Engineer: The target is a phage tail assembly chaperone from Betaproteobacteria.

Target sequence: MAFKLAQTPTYKQKIIVEIPNENGRKDKSDFMAEYLRVDMDDIEELKRLPQKEVLERVLVGWSSLLDETGNDVPFNPVNRVALLKIPQAFEALVEGFWTSIFKAKEKN

Starting binder: DELRREVLRAFRRVARAFDRDPDGASEASALIRALTRIVPPGASATLRIAGEELDVDRDNVLNRLYGYMALLSRRDLVRAVERAQ

A model of the two together, with the target as the first chain:
């Protein structure tokens, strides 16, 4: 595929989250985060911010994020705040963003 | 000043691991995930890296390193963290 100078304004990244359950094991779940595509000038600014502020700027959507009953959790300000308060999800989202930029062939 | 040296040491370990491993997945990732534990809550240090002065604290240390990993080639990253103060 030829390289295209114009790129889509956003892209999706698979996010895998593991959370300890009541049985001494971890529940592994995944969803697709949608990130704002950033250029090198944006990266210079973003690296100066706290992690939470970076996600507030670049996390612009998600899909296939499910609640405990199997229903889609819509992307909105309330649910975004709730998701970012979960430590394992927060860490996975931060890692997902940065690795999508510097690893062309990330193995996860 | 001891915190500054510990953070720089950790950045160097990450940069070297990332440069050595074509995938950069296992060793570098583990070292990156440990970075926040190096910085106590409420503590900060100032680093001089890649011609910039940057404050690092527990909330931003990962962004500092990730940002340079995104901006620089693996080779240039190693050079930058080795020369940092």
């Amino acid at each position: 595929m030829a390289f295209k100078l114009a790129q889509t304004p956003t892209y999706k990244q698979k996010i895998i989250v593991e959370i300890p359950n009541e049985n001494g094991r971890k529940d592994k779940s995944d969803f697709m985060a949608e990130y704002l595509r950033v250029d090198m000038d944006d990266i210079e600014e973003l690296k100066r911010l706290p992690q939470k502020e970076v996600l507030e700027r670049v996390l612009v959507g998600w899909s296939s994020l499910l609640d405990e009953t199997g229903n889609d959790v819509p992307f909105n300000p309330v649910n975004r705040v709730a998701l970012l308060k979960i430590p394992q999800a927060f860490e996975a989202l931060v890692e997902g963003f940065w690795t999508s930029i510097f690893k062309a062939k990330e193995k996860n | 000043d001891e915190l500054r040296r510990e953070v720089l040491r950790a950045f160097r370990r990450v940069a070297r691991a990332f440069d050595r491993d074509p995938d950069g997945a296992s060793e570098a990732s583990a070292l990156i995930r440990a970075l926040t534990r190096i910085v106590p809550p409420g503590a900060s240090a100032t680093l001089r890296i890649a011609g910039e002065e940057l404050d690092v604290d527990r909330d931003n240390v990962l962004n500092r390193l990730y940002g340079y990993m995104a901006l620089l080639s693996r080779r240039d990253l190693v050079r930058a963290v080795e020369r940092a103060q």

Analyst: Every structure and binding outcome here is computed rather than measured.

Engineer: The first round makes the binder substitution p.Phe18Tyr, where helix 1 rests against target Phe102. What happens?

Analyst: Predicted affinity increases, and this becomes the reference, the design we build on. Tyr18 still meets target Phe102, while binder Asn60 and Asn63 gain contacts with target Gln51 and Trp98, respectively, suggesting subtly better seating.

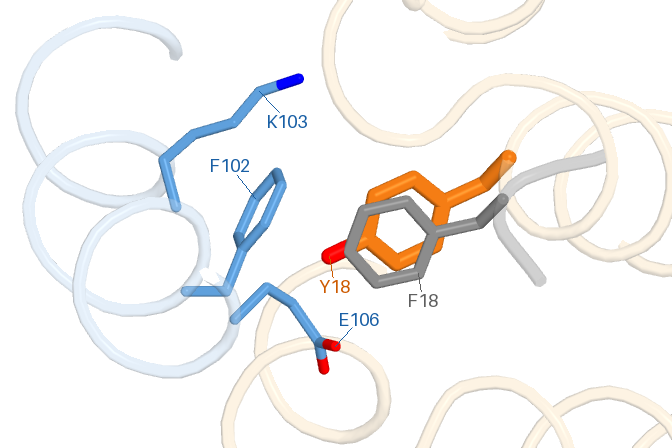
Binder p.Phe18Tyr (old side chain gray, new orange) with target Phe102, Lys103 and Glu106 (blue). Throughout, dashed lines are the polar contacts of just the one model drawn; the description keeps to bonds found in a majority of the models.

Engineer: What about p.Leu62Val, where helix 3 touches target Gln51?

Analyst: It is predicted to be harmless, but the reference stays. Valine also reaches that glutamine, so leucine's length seems unnecessary.

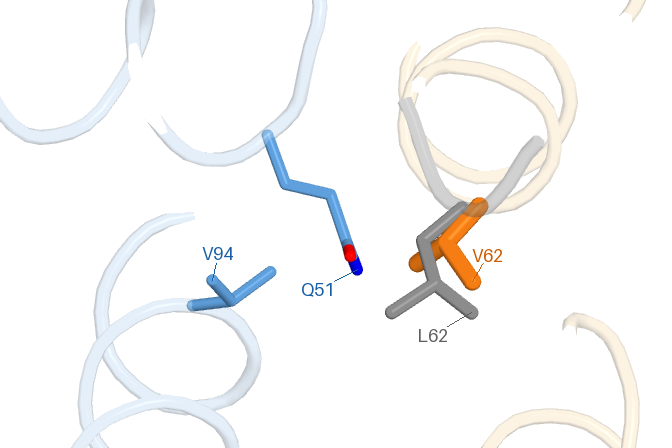
p.Leu62Val with target Gln51 and Val94.

Engineer: And p.Leu62Tyr + p.Ala70Glu + p.Leu71Ser? Binder Leu62 meets target Gln51, Ala70 meets target Ile43 and Trp98, and Leu71 spans target Met40, Ile43, Glu44 and Lys47.

Analyst: A large predicted loss, with no reliable binding arrangement. Putting polar groups against a largely hydrophobic patch may be responsible, though no substitution is isolated.

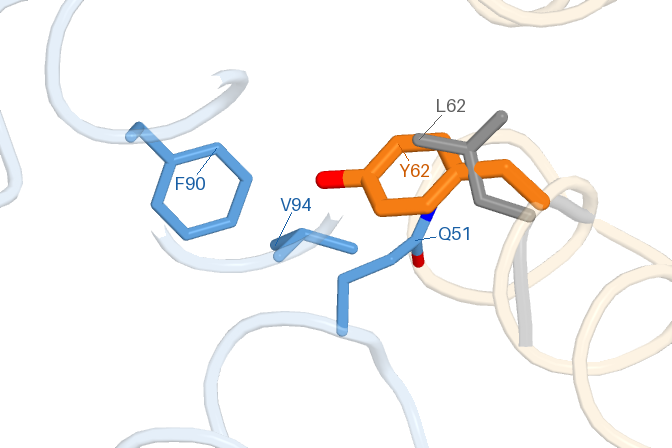
p.Leu62Tyr, overlaid on the reference pose, with target Gln51, Phe90 and Val94.

Engineer: How does p.Leu72Gln fare, at a loop position without steady target contact?

Analyst: Predicted affinity decreases sharply. Glutamine makes no steady contact either, but binder Tyr66 and Tyr68 lose target Val94 and Lys47, respectively. Perhaps the leucine helps position helix 3.

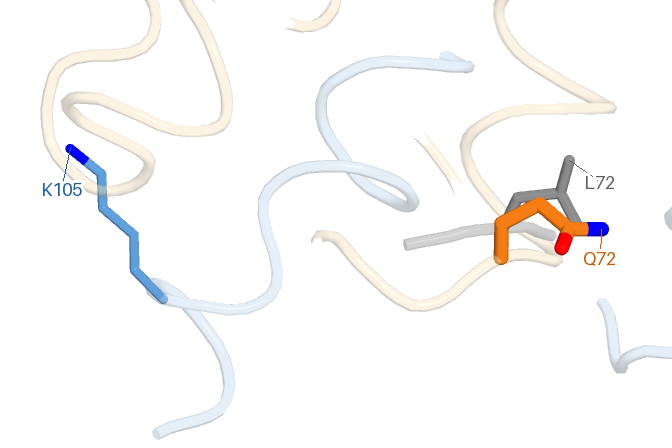
p.Leu72Gln with target Lys105.

Engineer: Binder Asp59 forms a backbone-to-backbone hydrogen bond with target Gln51. What does p.Asp59Tyr do?

Analyst: It is predicted to impair binding. Tyrosine only grazes target Pro50 and Gln51, and the bond disappears, possibly because the ring displaces this loop.

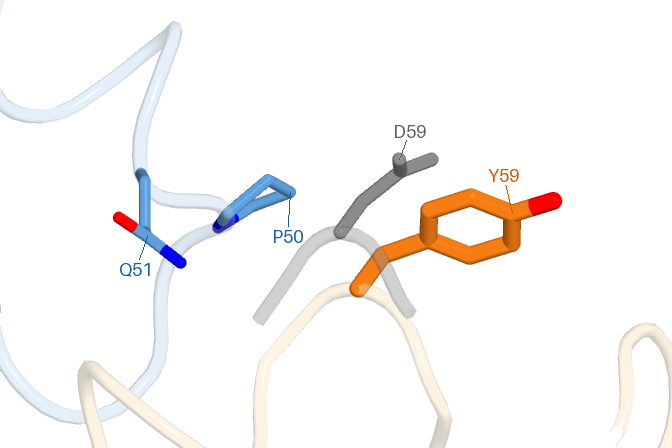
p.Asp59Tyr with target Pro50 and Gln51.

Engineer: Next is p.Thr36Ser + p.Leu62Val + p.Arg64Trp. Binder Thr36 brushes target Gln51, which Leu62 contacts. Binder Arg64 lies against target Arg48 and hydrogen-bonds to its backbone and that of Lys47.

Analyst: A predicted gain, and all three carry forward. Ser36 has no steady contact, Val62 keeps target Gln51, and Trp64 rests on target Lys47, their backbones hydrogen-bonded. Binder Glu52 and Glu53 add contacts with target Arg48. Since valine alone is neutral, tryptophan covering the lysine's hydrocarbon stem is a plausible but unproven explanation.

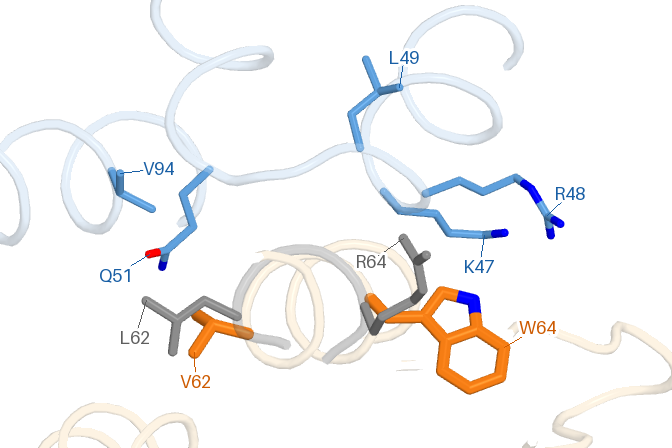
p.Arg64Trp + p.Leu62Val with target Lys47, Arg48, Leu49, Gln51 and Val94.

Engineer: And p.Asn63Glu + p.Trp64Tyr + p.Arg74Lys? Binder Asn63 touches target Lys47, Gln51 and Trp98, hydrogen-bonding to that tryptophan and the target's Leu49 and Pro50 backbone. Binder Trp64 holds target Lys47, and Arg74 pairs with target Glu106.

Analyst: Together they are predicted to diminish binding greatly, leaving the placement uncertain. Glutamate cannot donate asparagine's hydrogen bonds, which may contribute.

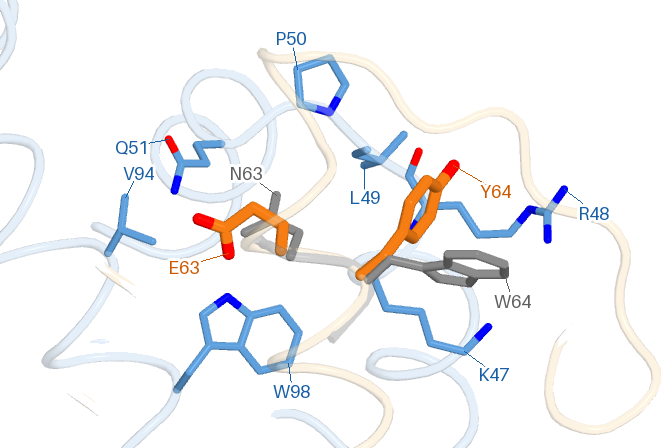
p.Asn63Glu + p.Trp64Tyr, overlaid on the reference pose, with target Lys47 through Gln51, Val94 and Trp98.

Engineer: What about p.Ser29Leu + p.Asn63Ser, changing that same asparagine and a serine that skims target Glu95?

Analyst: The pair is predicted to boost binding and becomes the reference. Leu29 lies against target Glu95 and Thr99. Ser63 keeps only target Lys47 and the bond to target Leu49, while binder Gly24 gains a backbone hydrogen bond to target Lys103. The added contacts may outweigh those lost, but neither substitution can be credited alone.

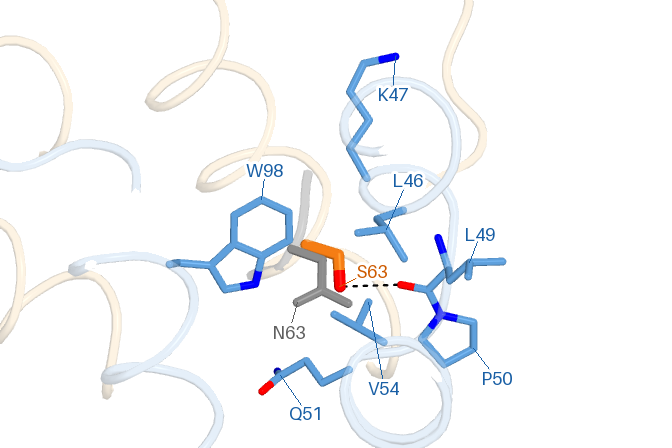
p.Asn63Ser with target Leu46, Lys47, Leu49, Pro50, Gln51, Val54 and Trp98.

Engineer: Then p.Asp23Ser + p.Leu71Lys? Binder Asp23 has a backbone hydrogen bond with target Lys103, and Leu71 covers the patch around target Ile43.

Analyst: The predicted loss is large. Ser23 loses its bond, and Lys71 gives up target Lys47 while forming a salt bridge with target Glu44. That bridge apparently cannot offset lost loop contacts or a charge beside hydrophobic residues.

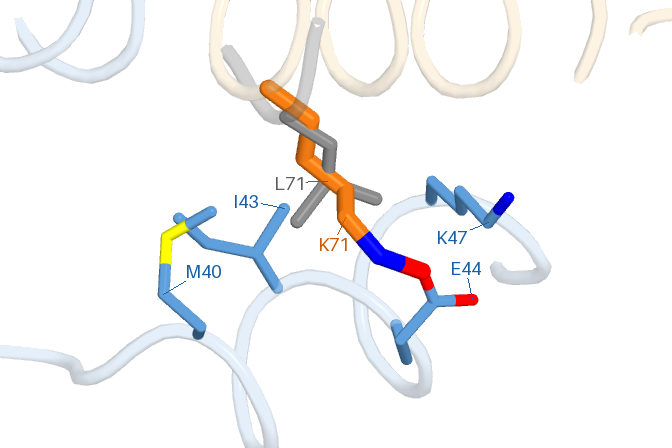
p.Leu71Lys with target Met40, Ile43, Glu44 and Lys47.

Engineer: Consider p.Ser63Val + p.Tyr66Lys + p.Ala70Trp. Binder Ser63 bonds to target Leu49, Tyr66 covers target Val94, Trp98 and Phe102, and Ala70 meets target Ile43 and Trp98.

Analyst: This is predicted to be very harmful, and no dependable complex emerges. A lost hydroxyl, lost aromatic packing and crowding could each matter.

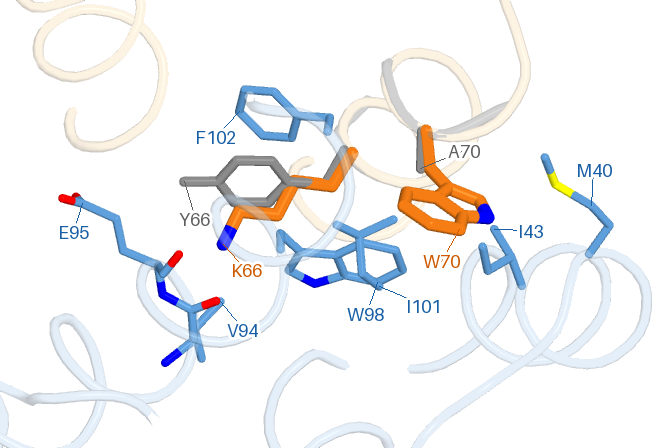
p.Ala70Trp + p.Tyr66Lys, overlaid on the reference pose, with target residues including Ile43, Val94, Trp98 and Phe102.

Engineer: And p.Pro22Trp + p.Tyr66Met, replacing that tyrosine and a proline that grazes target Lys103?

Analyst: Predicted affinity decreases steeply. Trp22 only brushes target Phe102. Met66 keeps target Trp98 and Phe102 but misses Val94, and binder Ala70 loses target Trp98. Methionine may fill this surface poorly, or the loop may need proline's rigidity.

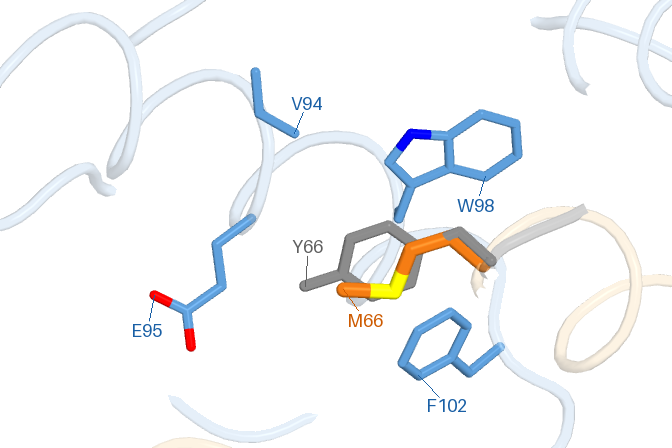
p.Tyr66Met with target Val94, Glu95, Trp98 and Phe102.

Engineer: What of p.Asp59Glu, where aspartate touches target Pro50 and bonds to target Gln51?

Analyst: Predicted binding is essentially unchanged, so Asp59 stays. Both contacts persist, as seems reasonable for a similar side chain and a bond made through the backbone.

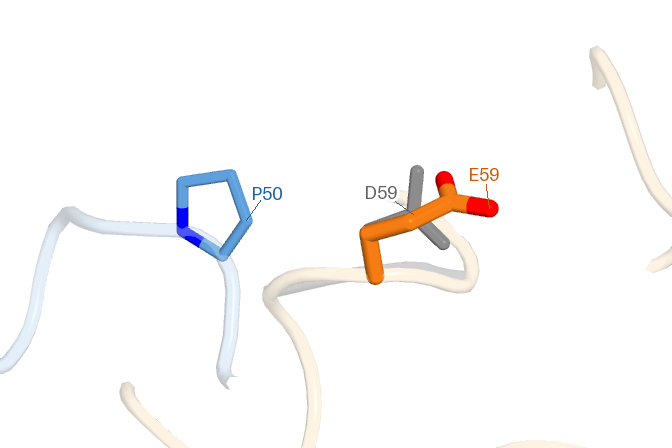
p.Asp59Glu with target Pro50.

Engineer: Binder Gly67 lightly touches target Ile43, Lys47 and Trp98. How does p.Gly67Ile do?

Analyst: It is predicted to impair binding severely, with no trustworthy placement. Glycine probably lets helix 3 approach more closely than a branched side chain allows.

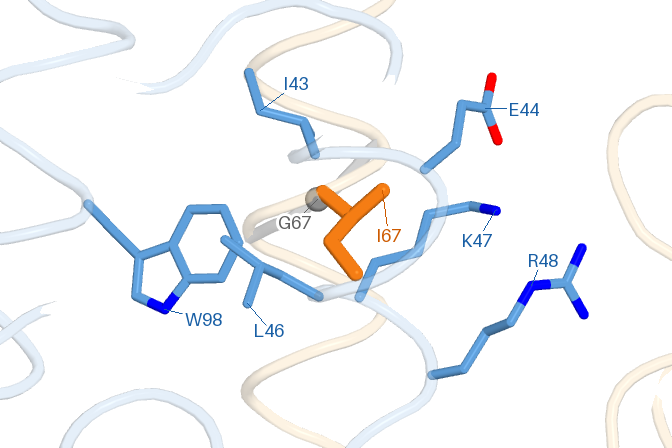
p.Gly67Ile, overlaid on the reference pose, with target residues including Ile43, Lys47 and Trp98.

Engineer: And p.Val62Ala, against target Gln51?

Analyst: This round is predicted to be harmless, and the reference stands. Even alanine keeps the contact, suggesting that little bulk is needed.

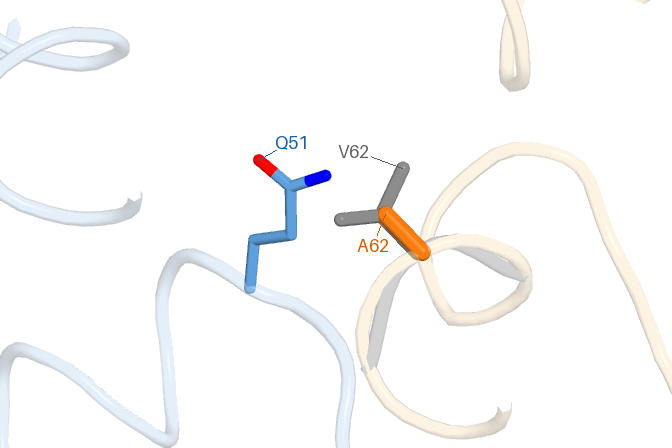
p.Val62Ala with target Gln51.

Engineer: What about p.Val62His + p.Tyr68Asp, at residues contacting target Gln51 and Lys47, respectively?

Analyst: A large predicted loss, without a convincing bound structure. Aspartate may fail to replace the ring's packing despite complementing lysine's charge, or histidine may fit badly.

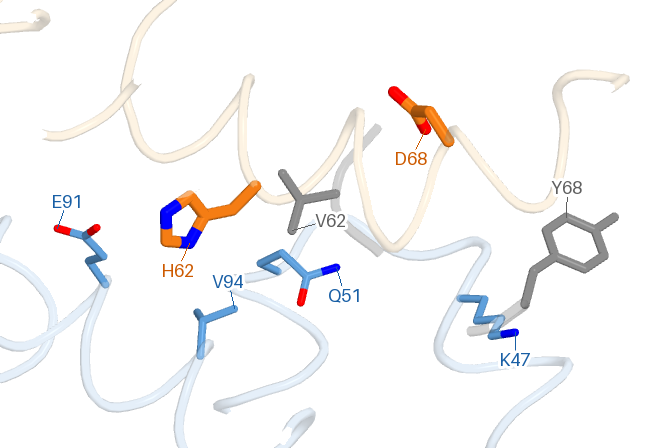
p.Val62His + p.Tyr68Asp with target Lys47, Gln51, Glu91 and Val94.

Engineer: And p.Ile38Val + p.Tyr68Gln, changing that tyrosine and an isoleucine with no steady target contact?

Analyst: They are predicted to diminish binding. Val38 stays off the interface, Gln68 scarcely reaches target Lys47, and binder Trp64 loses target Arg48. This again suggests the ring matters, though valine could act indirectly.

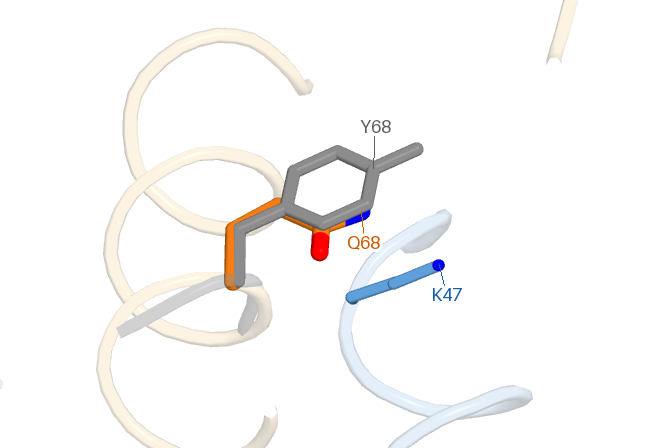
p.Tyr68Gln with target Lys47.

Engineer: Binder Glu52 sits near the like-charged target Glu44 and forms salt bridges with target Lys47 and Arg48. What follows from p.Glu52Pro?

Analyst: Predicted affinity decreases greatly, and the binding mode becomes unclear. Proline removes the charge and may also distort the strand.

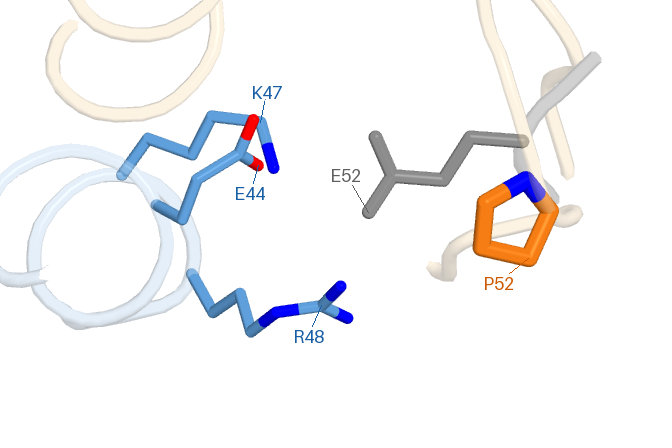
p.Glu52Pro, overlaid on the reference pose, with target Glu44, Lys47 and Arg48.

Engineer: And p.Asp59Leu + p.Leu71Tyr? The aspartate engages target Pro50 and Gln51, and the leucine covers the patch around target Ile43.

Analyst: The pair is predicted to be very harmful. The binder shifts, with Leu59 keeping only target Pro50 and Tyr71 only target Met40. An oversized ring and the missing backbone bond are both possible causes.

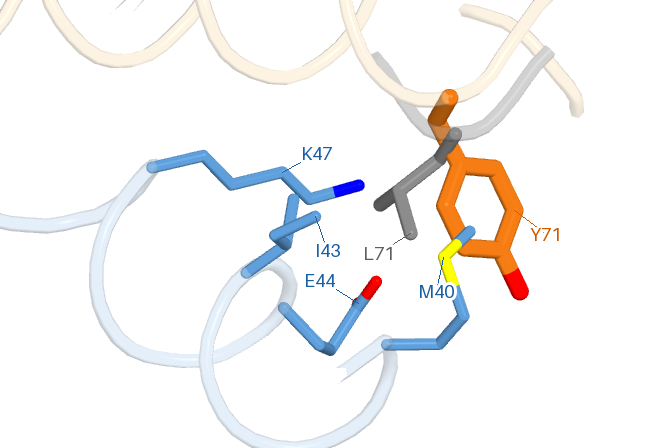
p.Leu71Tyr with target Met40, Ile43, Glu44 and Lys47.

Engineer: Which design is best overall?

Analyst: The reference from round eight, carrying p.Phe18Tyr + p.Ser29Leu + p.Thr36Ser + p.Leu62Val + p.Asn63Ser + p.Arg64Trp. It shows a large predicted gain over the start, with a confidently modelled interface.

Final binder: DELRREVLRAFRRVARAYDRDPDGASEALALIRALSRIVPPGASATLRIAGEELDVDRDNVVSWLYGYMALLSRRDLVRAVERAQ

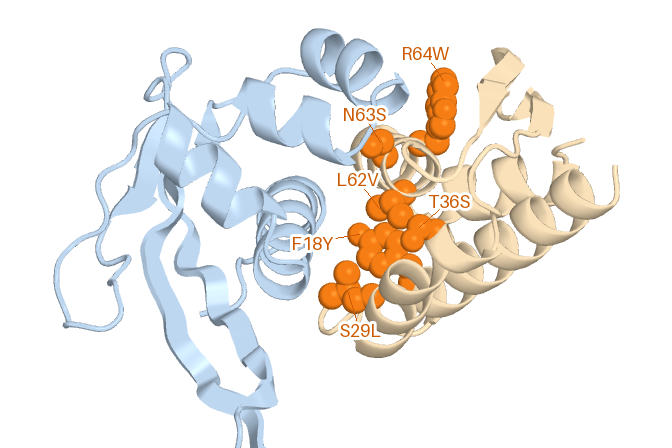
The final complex, with the target pale blue, the binder pale orange and side chains differing from the start as orange spheres.

Engineer: What does this target want from a binder?

Analyst: The predictions favor a close-fitting helix 3, with aromatic Tyr66, tiny Gly67, small Ala70 and hydrophobic Met69 and Leu71 covering the target's Met40, Ile43, Trp98 and Phe102. Binder Tyr18 and Leu29 extend that surface.

Around target Lys47 and Arg48, they favor the binder's Trp64 and Tyr68 rings and acidic Glu52. Binder Ser63 and the Asp59 backbone supply hydrogen bonds to the target's backbone, while position 62 accepts leucine, valine or alanine. Several of these preferences rest on combined substitutions.

They disfavor bulk at binder position 67, proline at 52, tyrosine at 59 and glutamine at 72, even though that last position has no steady target contact. Less certainly, they also argue against charges or larger side chains at 70 and 71.